The target is the regulatory protein RecX.

Target sequence: MTQDTENYQESSSLFSTAKDDQAKKLNNLIARAMRLLGQRDHGEAELRRKLLTPPQPFSRPSSYKARQNPDSRRQAVPKEVEEIDPEQVEEVIAYCYQHDWLDDAKFAGRYISGRSNRGLGAQRIRSELTQKGVDKEIITQALEECEVDWCSKAYELATHKFGQPLPTEWKEKSKVLRYLLYRGFFQEEIQSIYRDFEE

Starting binder: QRYRYRHYTRRERRRLRRRERREEEEEEESSAASGGGGSRLSPHVLRVRRAMIRFLEQNPDLADDLLRSVRAIFQ

Backbone model:
Amino acid sequence: MTQDTENYQESSSLFSTAKDDQAKKLNNLIARAMRLLGQRDHGEAELRRKLLTPPQPFSRPSSYKARQNPDSRRQAVPKEVEEIDPEQVEEVIAYCYQHDWLDDAKFAGRYISGRSNRGLGAQRIRSELTQKGVDKEIITQALEECEVDWCSKAYELATHKFGQPLPTEWKEKSKVLRYLLYRGFFQEEIQSIYRDFEE
Amino acid sequence: QRYRYRHYTRRERRRLRRRERREEEEEEESSAASGGGGSRLSPHVLRVRRAMIRFLEQNPDLADDLLRSVRAIFQ
Repeated sequence: MTQDTENYQESSSLFSTAKDDQAKKLNNLIARAMRLLGQRDHGEAELRRKLLTPPQPFSRPSSYKARQNPDSRRQAVPKEVEEIDPEQVEEVIAYCYQHDWLDDAKFAGRYISGRSNRGLGAQRIRSELTQKGVDKEIITQALEECEVDWCSKAYELATHKFGQPLPTEWKEKSKVLRYLLYRGFFQEEIQSIYRDFEE
Repeated sequence: QRYRYRHYTRRERRRLRRRERREEEEEEESSAASGGGGSRLSPHVLRVRRAMIRFLEQNPDLADDLLRSVRAIFQ
């Protein structure tokens, strides 16, 4: 039963180590941001969400130990371990922008390029960037500035999936059109694959 | 004008998204196995890693065990 001398030591400890604790928390957040951005590309909203979320604790059946202790019920809150300061998260976000590790406009451009090469049309790319929290005006500008030939991308996807020449029989042609629509191509782009590419 | 054919239903879209995820996983496995570059880090991510390493070198007072650990992972 070791408690309550903590209040006295905590007072003394707070004066001597409070800044050190804040600096350690900030460094931990910076390190987490570096790991995340160095593993793959992120937008600002996704990075913010991950930094605000405590790391997932390792979960194993060996937590049976908590059930075997009679007092585990009252101490079964194992650790709301890391209190994440939202102001520090915003400091880290600003830091990443300052160092050009994070930039939603550039992220959107890279996303458009990568996903268009995987056969996603502009409508679906816009929807996915919106779900990732990229600002609408940024998405629109990135799509306007991209140099993707969406009609050619629709044709490439269609021939890869359905063969060349593309089917002209009504029932099979409808499968092509539905699939391209699902992948986010506009109707005009889809119609061009039969008119402009397979004379 | 909007529609030539009915859009997929919600159930059909869910099935298609599951299939897309499996196909993406297969492509990642194949690229990693072949070493054909498809599994490599993007040029942007490599640029960011190099910038982060330079940042750590220029700020040695931030290079505690956690920051050093991050730097080692990128090598």

All structures here were computed, and every statement about binding is a prediction drawn from a modeled interface, with nothing measured.

## Mutant 1: E23D

Binder residue E23, in helix 1, had no steady contact with RecX. Shortening it to aspartate was predicted to be neutral. D23 made no contact either, although the pose shifted and binder H7 came off target L181. Trimming an unengaged side chain while keeping its charge probably changed little that mattered, and the starting binder remained the best design so far.

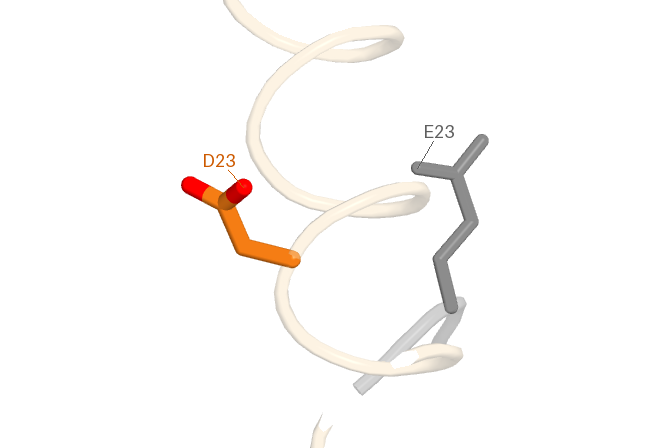
E23D with the old binder laid onto the new pose, the old side chain gray and the new one orange; target residues, blue in these close-ups, are too distant to appear here. Here and below, any dashes link polar atoms that lie close in one sampled model; the text follows the consensus of the predictions, so the two can differ.

## Mutant 2: Y5F, L67M, F74Y

Y5, in the binder's N-terminal loop, lay against target R178. In helix 3, L67 rested on target A31, and F74 on R35 and G38.

The calculation neither favored nor disfavored the combination, and it was dropped. F5 added target L177 to its R178 contact, but M67 lost its hold and Y74 only grazed M34 and G38. A gain in the loop may have offset losses in helix 3.

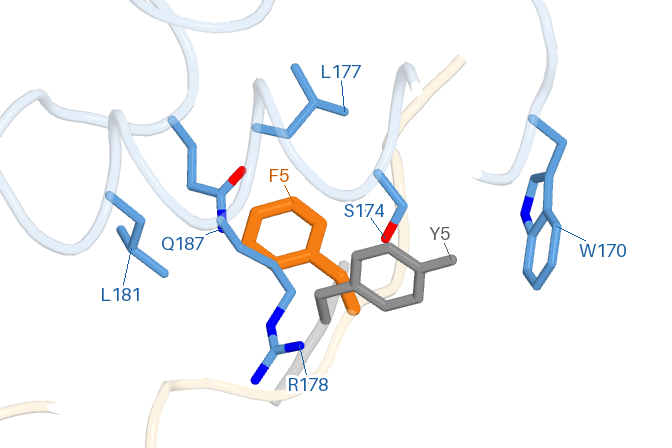
Y5F beside target residues including L177, R178 and L181.

## Mutant 3: H44Y

H44, in binder helix 2, packed against and hydrogen-bonded to target D41 and R110. With tyrosine there, predicted affinity was about the same, so histidine stayed.

In a shifted pose, the larger ring reached target D100, W101, D103, K106 and R110, with a hydrogen bond to D103. Binder S42 also engaged target D41 and R110, and binder E27 paired with R118. However, binder M52 left L37 and W101, and F55 left Y95. The new contacts seem to have been paid for in hydrophobic packing.

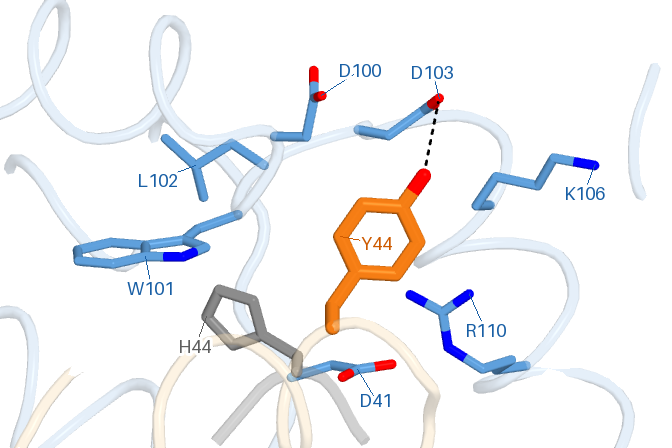
H44Y with the old binder laid onto the new pose, among target residues including D41, W101, D103 and R110.

## Mutant 4: S30K, L62F, I73S

S30 in helix 1 had no steady partner. L62, in the loop between helices 2 and 3, only brushed target N27, while I73 in helix 3 leaned on target R35.

This mutant was favored by the calculation and became the best design so far, with all three edits carried forward. F62 packed on target N27 and I30, S73 still met R35, and K30 stayed free. An aromatic ring covering surface that leucine hardly reached is a plausible explanation, but the edits were never separated.

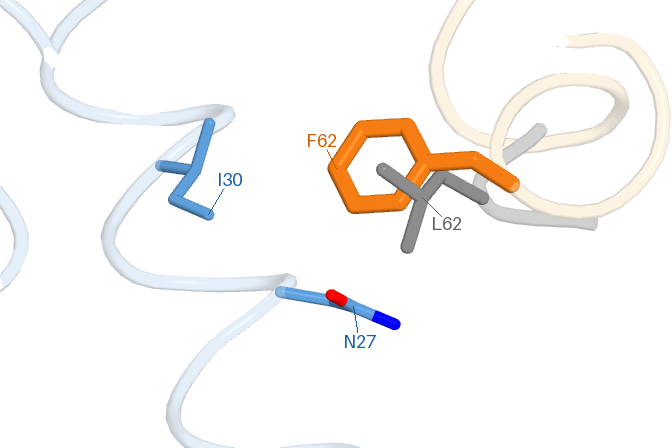
L62F next to target N27 and I30.

## Mutant 5: Q1D, L16F, F55Y

The binder's Q1 skimmed target Q191, and L16 in helix 1 sat on Y182. F55 in helix 2 nestled among target M34, Y95, H99 and W101.

Together the edits were predicted to be neutral, and none was kept. Y55 retained those neighbors and added a hydrogen bond to Y95, suggesting room for a hydroxyl. D1 and F16 had no steady contacts, and the pose moved, costing binder R6 its backbone hydrogen bond to R178 and Y8 its contact with Y182. Any benefit from Y55 could have been masked.

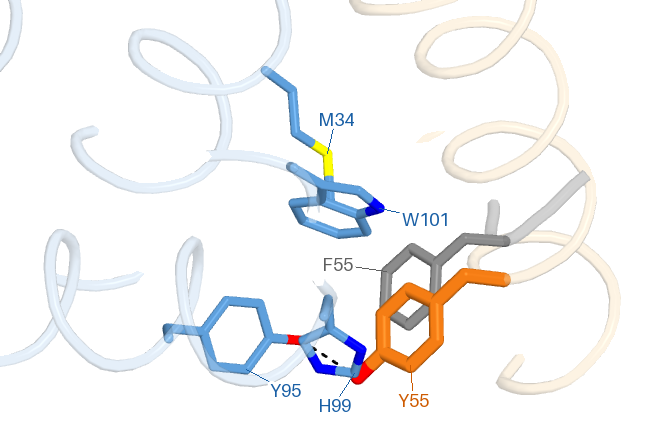
F55Y surrounded by target M34, Y95, H99 and W101.

## Mutant 6: V48L

In the best design so far, V48 of helix 2 packed on target W101. The leucine mutant was expected to be a stronger binder, and it was adopted.

L48 touched target L37 as well as W101, so its extra reach probably filled this hydrophobic patch better. Backbone hydrogen bonds also appeared from binder D61 to target N27 and from binder S73 to target Q39, though H44 stopped packing on D41.

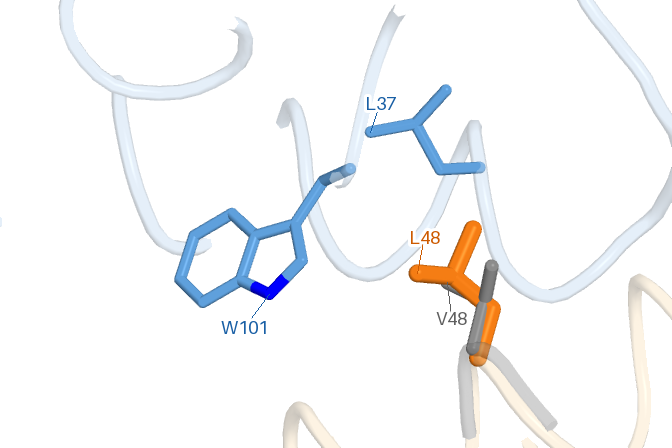
V48L against target L37 and W101.

## Mutant 7: R4F

R4, in the N-terminal loop, made only glancing contact with target W170. Phenylalanine left predicted affinity essentially unchanged and was not retained.

The new ring found no steady partner, despite the nearby tryptophan. Binder R17 gained a backbone hydrogen bond to target Y182 while binder E24 lost its salt bridge to R115, which suggests that contacts in this region were easily exchanged.

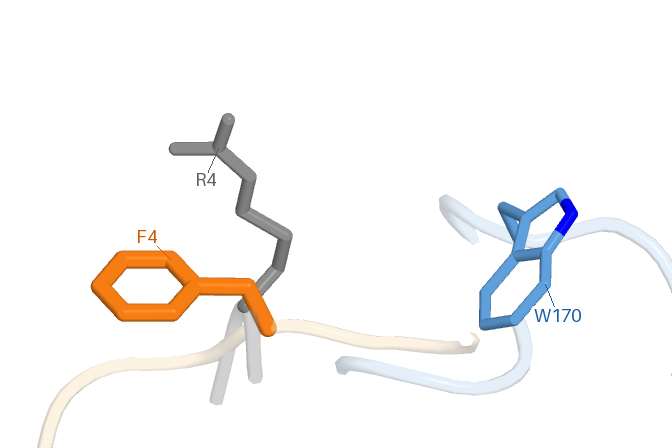
R4F near target W170.

## Mutant 8: L41N, H44Y, V70E

L41, in the loop before helix 2, grazed target Q39. H44 packed on and hydrogen-bonded to target R110, and V70 in helix 3 sat on A31 and M34.

The set was predicted to be deleterious and was discarded. N41 and E70 had no steady contacts, and Y44 lay on D41 and R110 without the hydrogen bond. Binder F55 left M34, and the hydrogen bonds from binder D61 to N27 and from S69 to R35 disappeared. H44Y alone had been neutral in an earlier background, so a charged glutamate facing a nonpolar patch is the likeliest suspect, though unproven.

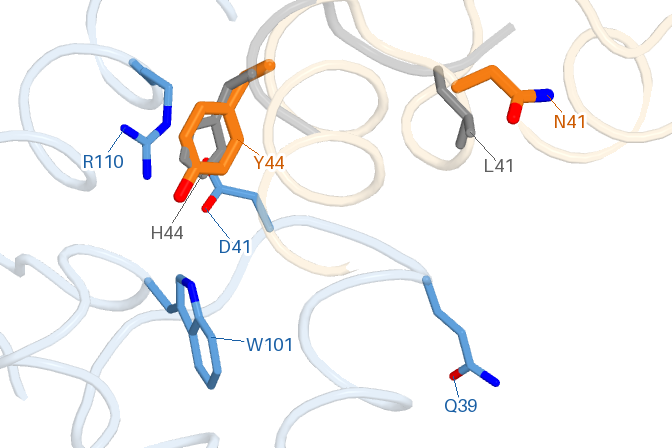
H44Y and L41N with target Q39, D41, W101 and R110.

## Mutant 9: R22E

R22 in helix 1 had no steady contact with the target. Reversing its charge gave higher predicted affinity, making this the best design so far.

E22 had no steady partner either. The pose shifted, binder Y5 and H7 left target L181, and R6 lost its backbone hydrogen bond to R178. These contact changes do not explain the gain, though they suggest that the N-terminal loop's contacts were dispensable.

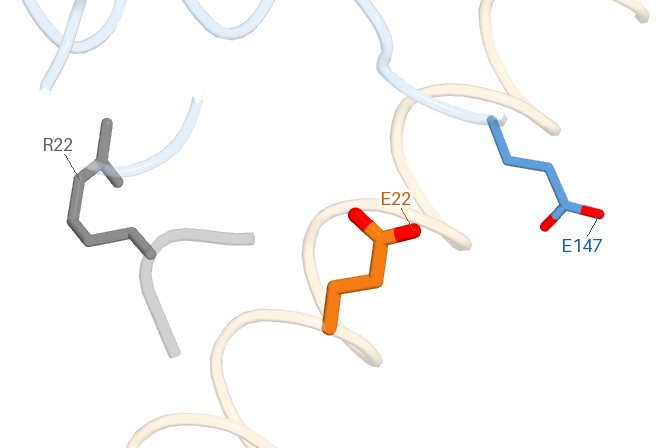
R22E with the old binder laid onto the new pose, showing target E147.

## Mutant 10: D61P

D61, in the loop between helices 2 and 3, hydrogen-bonded through its backbone to target N27. Proline was strongly disfavored by the calculation, so aspartate stayed.

P61 made no steady contact. In the altered pose, binder F62 left I30 and S73 lost its bond to Q39, while H44 regained D41. Proline lacks a backbone NH and restricts the chain's shape, so it may have both removed the hydrogen bond and misplaced the neighboring aromatic ring.

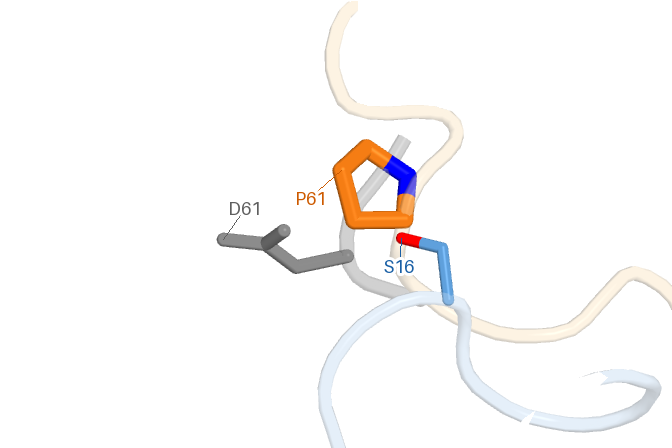
D61P with target S16.

## Mutant 11: L48W, F62H, V70M

All three positions were packed against RecX: binder L48 on L37 and W101, F62 on N27 and I30, and V70 on A31 and M34.

Predicted affinity fell sharply, and the mutant was rejected. Its placement on the target was too uncertain for contacts to be read. Tryptophan and methionine may have crowded snug sites, and histidine is more polar than phenylalanine, but no single edit can be blamed.

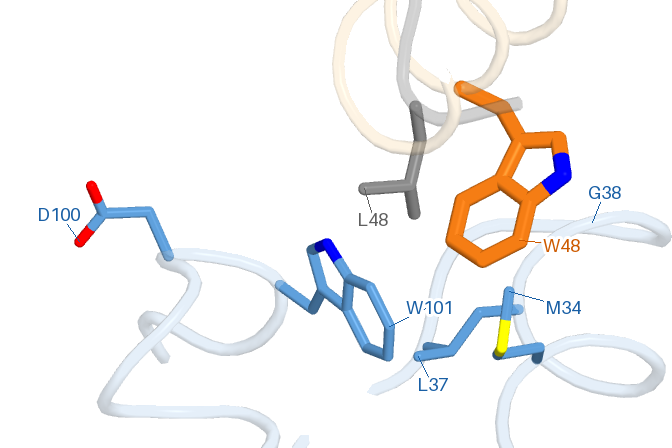
L48W with target residues including M34, L37 and W101.

## Mutant 12: Y8F, R19M, E27F

By this stage, neither Y8 in the N-terminal loop nor R19 and E27 in helix 1 touched the target steadily. The calculation was indifferent to the three edits, which were left behind.

The pose nevertheless shifted and contacts multiplied. F8 packed on target R178, L181 and Y182, and F27 on R118. M19 met F162 and Y179, with a backbone hydrogen bond to K161, and binder E12 formed a salt bridge with R178. Extra contact with this part of RecX apparently added little.

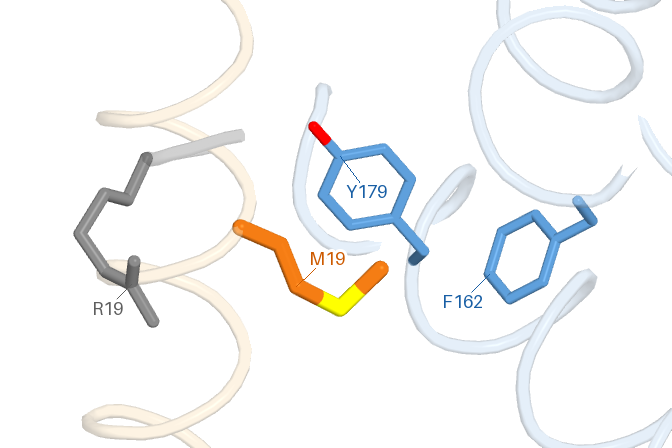
R19M with the old binder laid onto the new pose, beside target F162 and Y179.

## Mutant 13: Q1H, Y3M, V70S

Binder Q1 and Y3 had no steady partners, whereas V70 rested on target A31 and M34. This mutant was expected to be a much weaker binder and was set aside.

H1 and M3 merely brushed target K161, and S70 lost the packing that valine had provided. As the pose moved, binder D61 lost its bond to N27, and both S69 and S73 disengaged from R35. A small polar residue at position 70 probably loosened helix 3, although the terminal edits cannot be excluded.

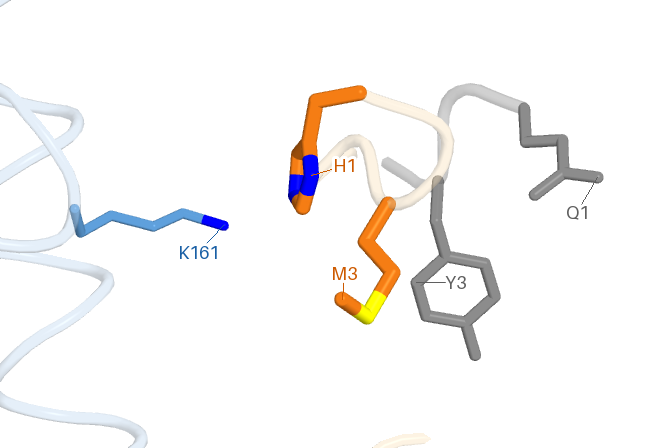
Y3M and Q1H with the old binder laid onto the new pose, near target K161.

## Mutant 14: E23N, L41H, M52W

Binder E23 was unengaged, and L41 just reached target Q39. M52, in the middle of helix 2, packed on target M34, L37 and W101.

The combination was predicted to be strongly deleterious and went no further. N23 stayed free, and H41 skimmed G38 and Q39. W52 kept methionine's partners and added G38, but the pose shifted: binder L48 left L37, F55 left W101, and D61 lost its bond to N27. The rigid indole may have wedged its neighbors off the target, though it was not tried alone.

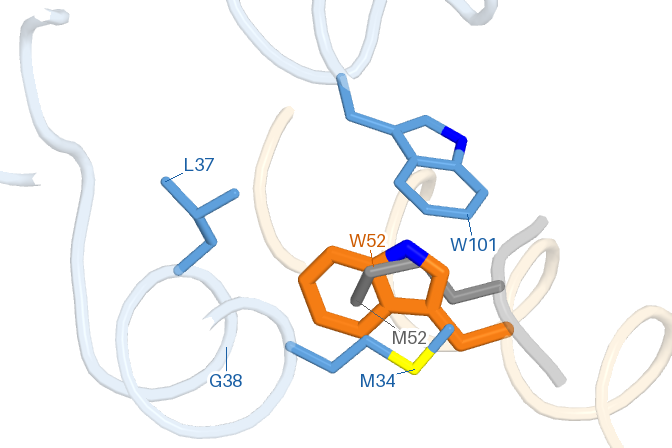
M52W against target M34, L37, G38 and W101.

## Mutant 15: S69N

S69 in helix 3 hydrogen-bonded to target R35. Predicted affinity was lower with asparagine, so serine was retained.

N69 scarcely reached R35, and the backbone bonds from binder D61 to N27 and from S73 to Q39 were lost. Binder E24 gained a salt bridge to R118, evidently without compensating. The short hydroxyl probably suited the spacing to R35 better than the larger amide did.

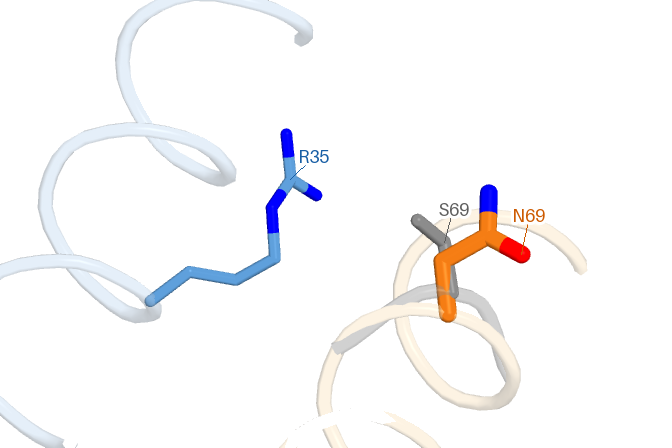
S69N beside target R35.

## The final design and what RecX favors

The best design overall was mutant 9, carrying R22E, S30K, V48L, L62F and I73S. It had a confidently modeled interface and was expected to be a much stronger binder than the start.

Final binder: QRYRYRHYTRRERRRLRRREREEEEEEEEKSAASGGGGSRLSPHVLRLRRAMIRFLEQNPDFADDLLRSVRASFQ

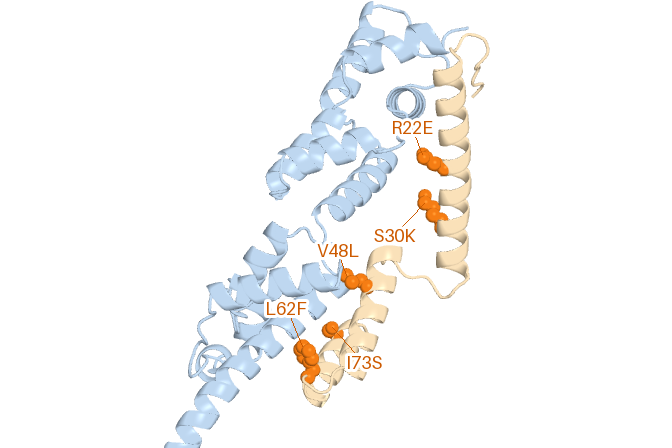
The final complex, with RecX pale blue, the binder pale orange and the side chains that differ from the start as orange spheres.

The predictions favored binder helices 2 and 3 and their connecting loop, set against the target's N27 to R40 stretch and nearby Y95, H99, W101 and R110. The N-terminal loop and helix 1 ended with no steady contacts, although R22E helped for unexplained reasons.

The core called for well-fitted hydrophobic side chains: leucine at binder position 48 against L37 and W101, methionine at 52 and an aromatic ring at 55. Binder L56, L66 and V70 covered target A31 and M34 between them, F62 lay on N27 and I30, and V45, R49 and F74 met G38. Around this core, the favored design had hydrogen bonds from H44 to R110, R49 to the G38 backbone and S69 to R35, and from the backbones of D61 and S73 to N27 and Q39.

The calculations argued directly against proline at 61 and asparagine at 69. Tryptophan at 48 or 52, histidine at 62, and glutamate, serine or methionine at 70 also look best avoided, although each appeared only alongside other edits.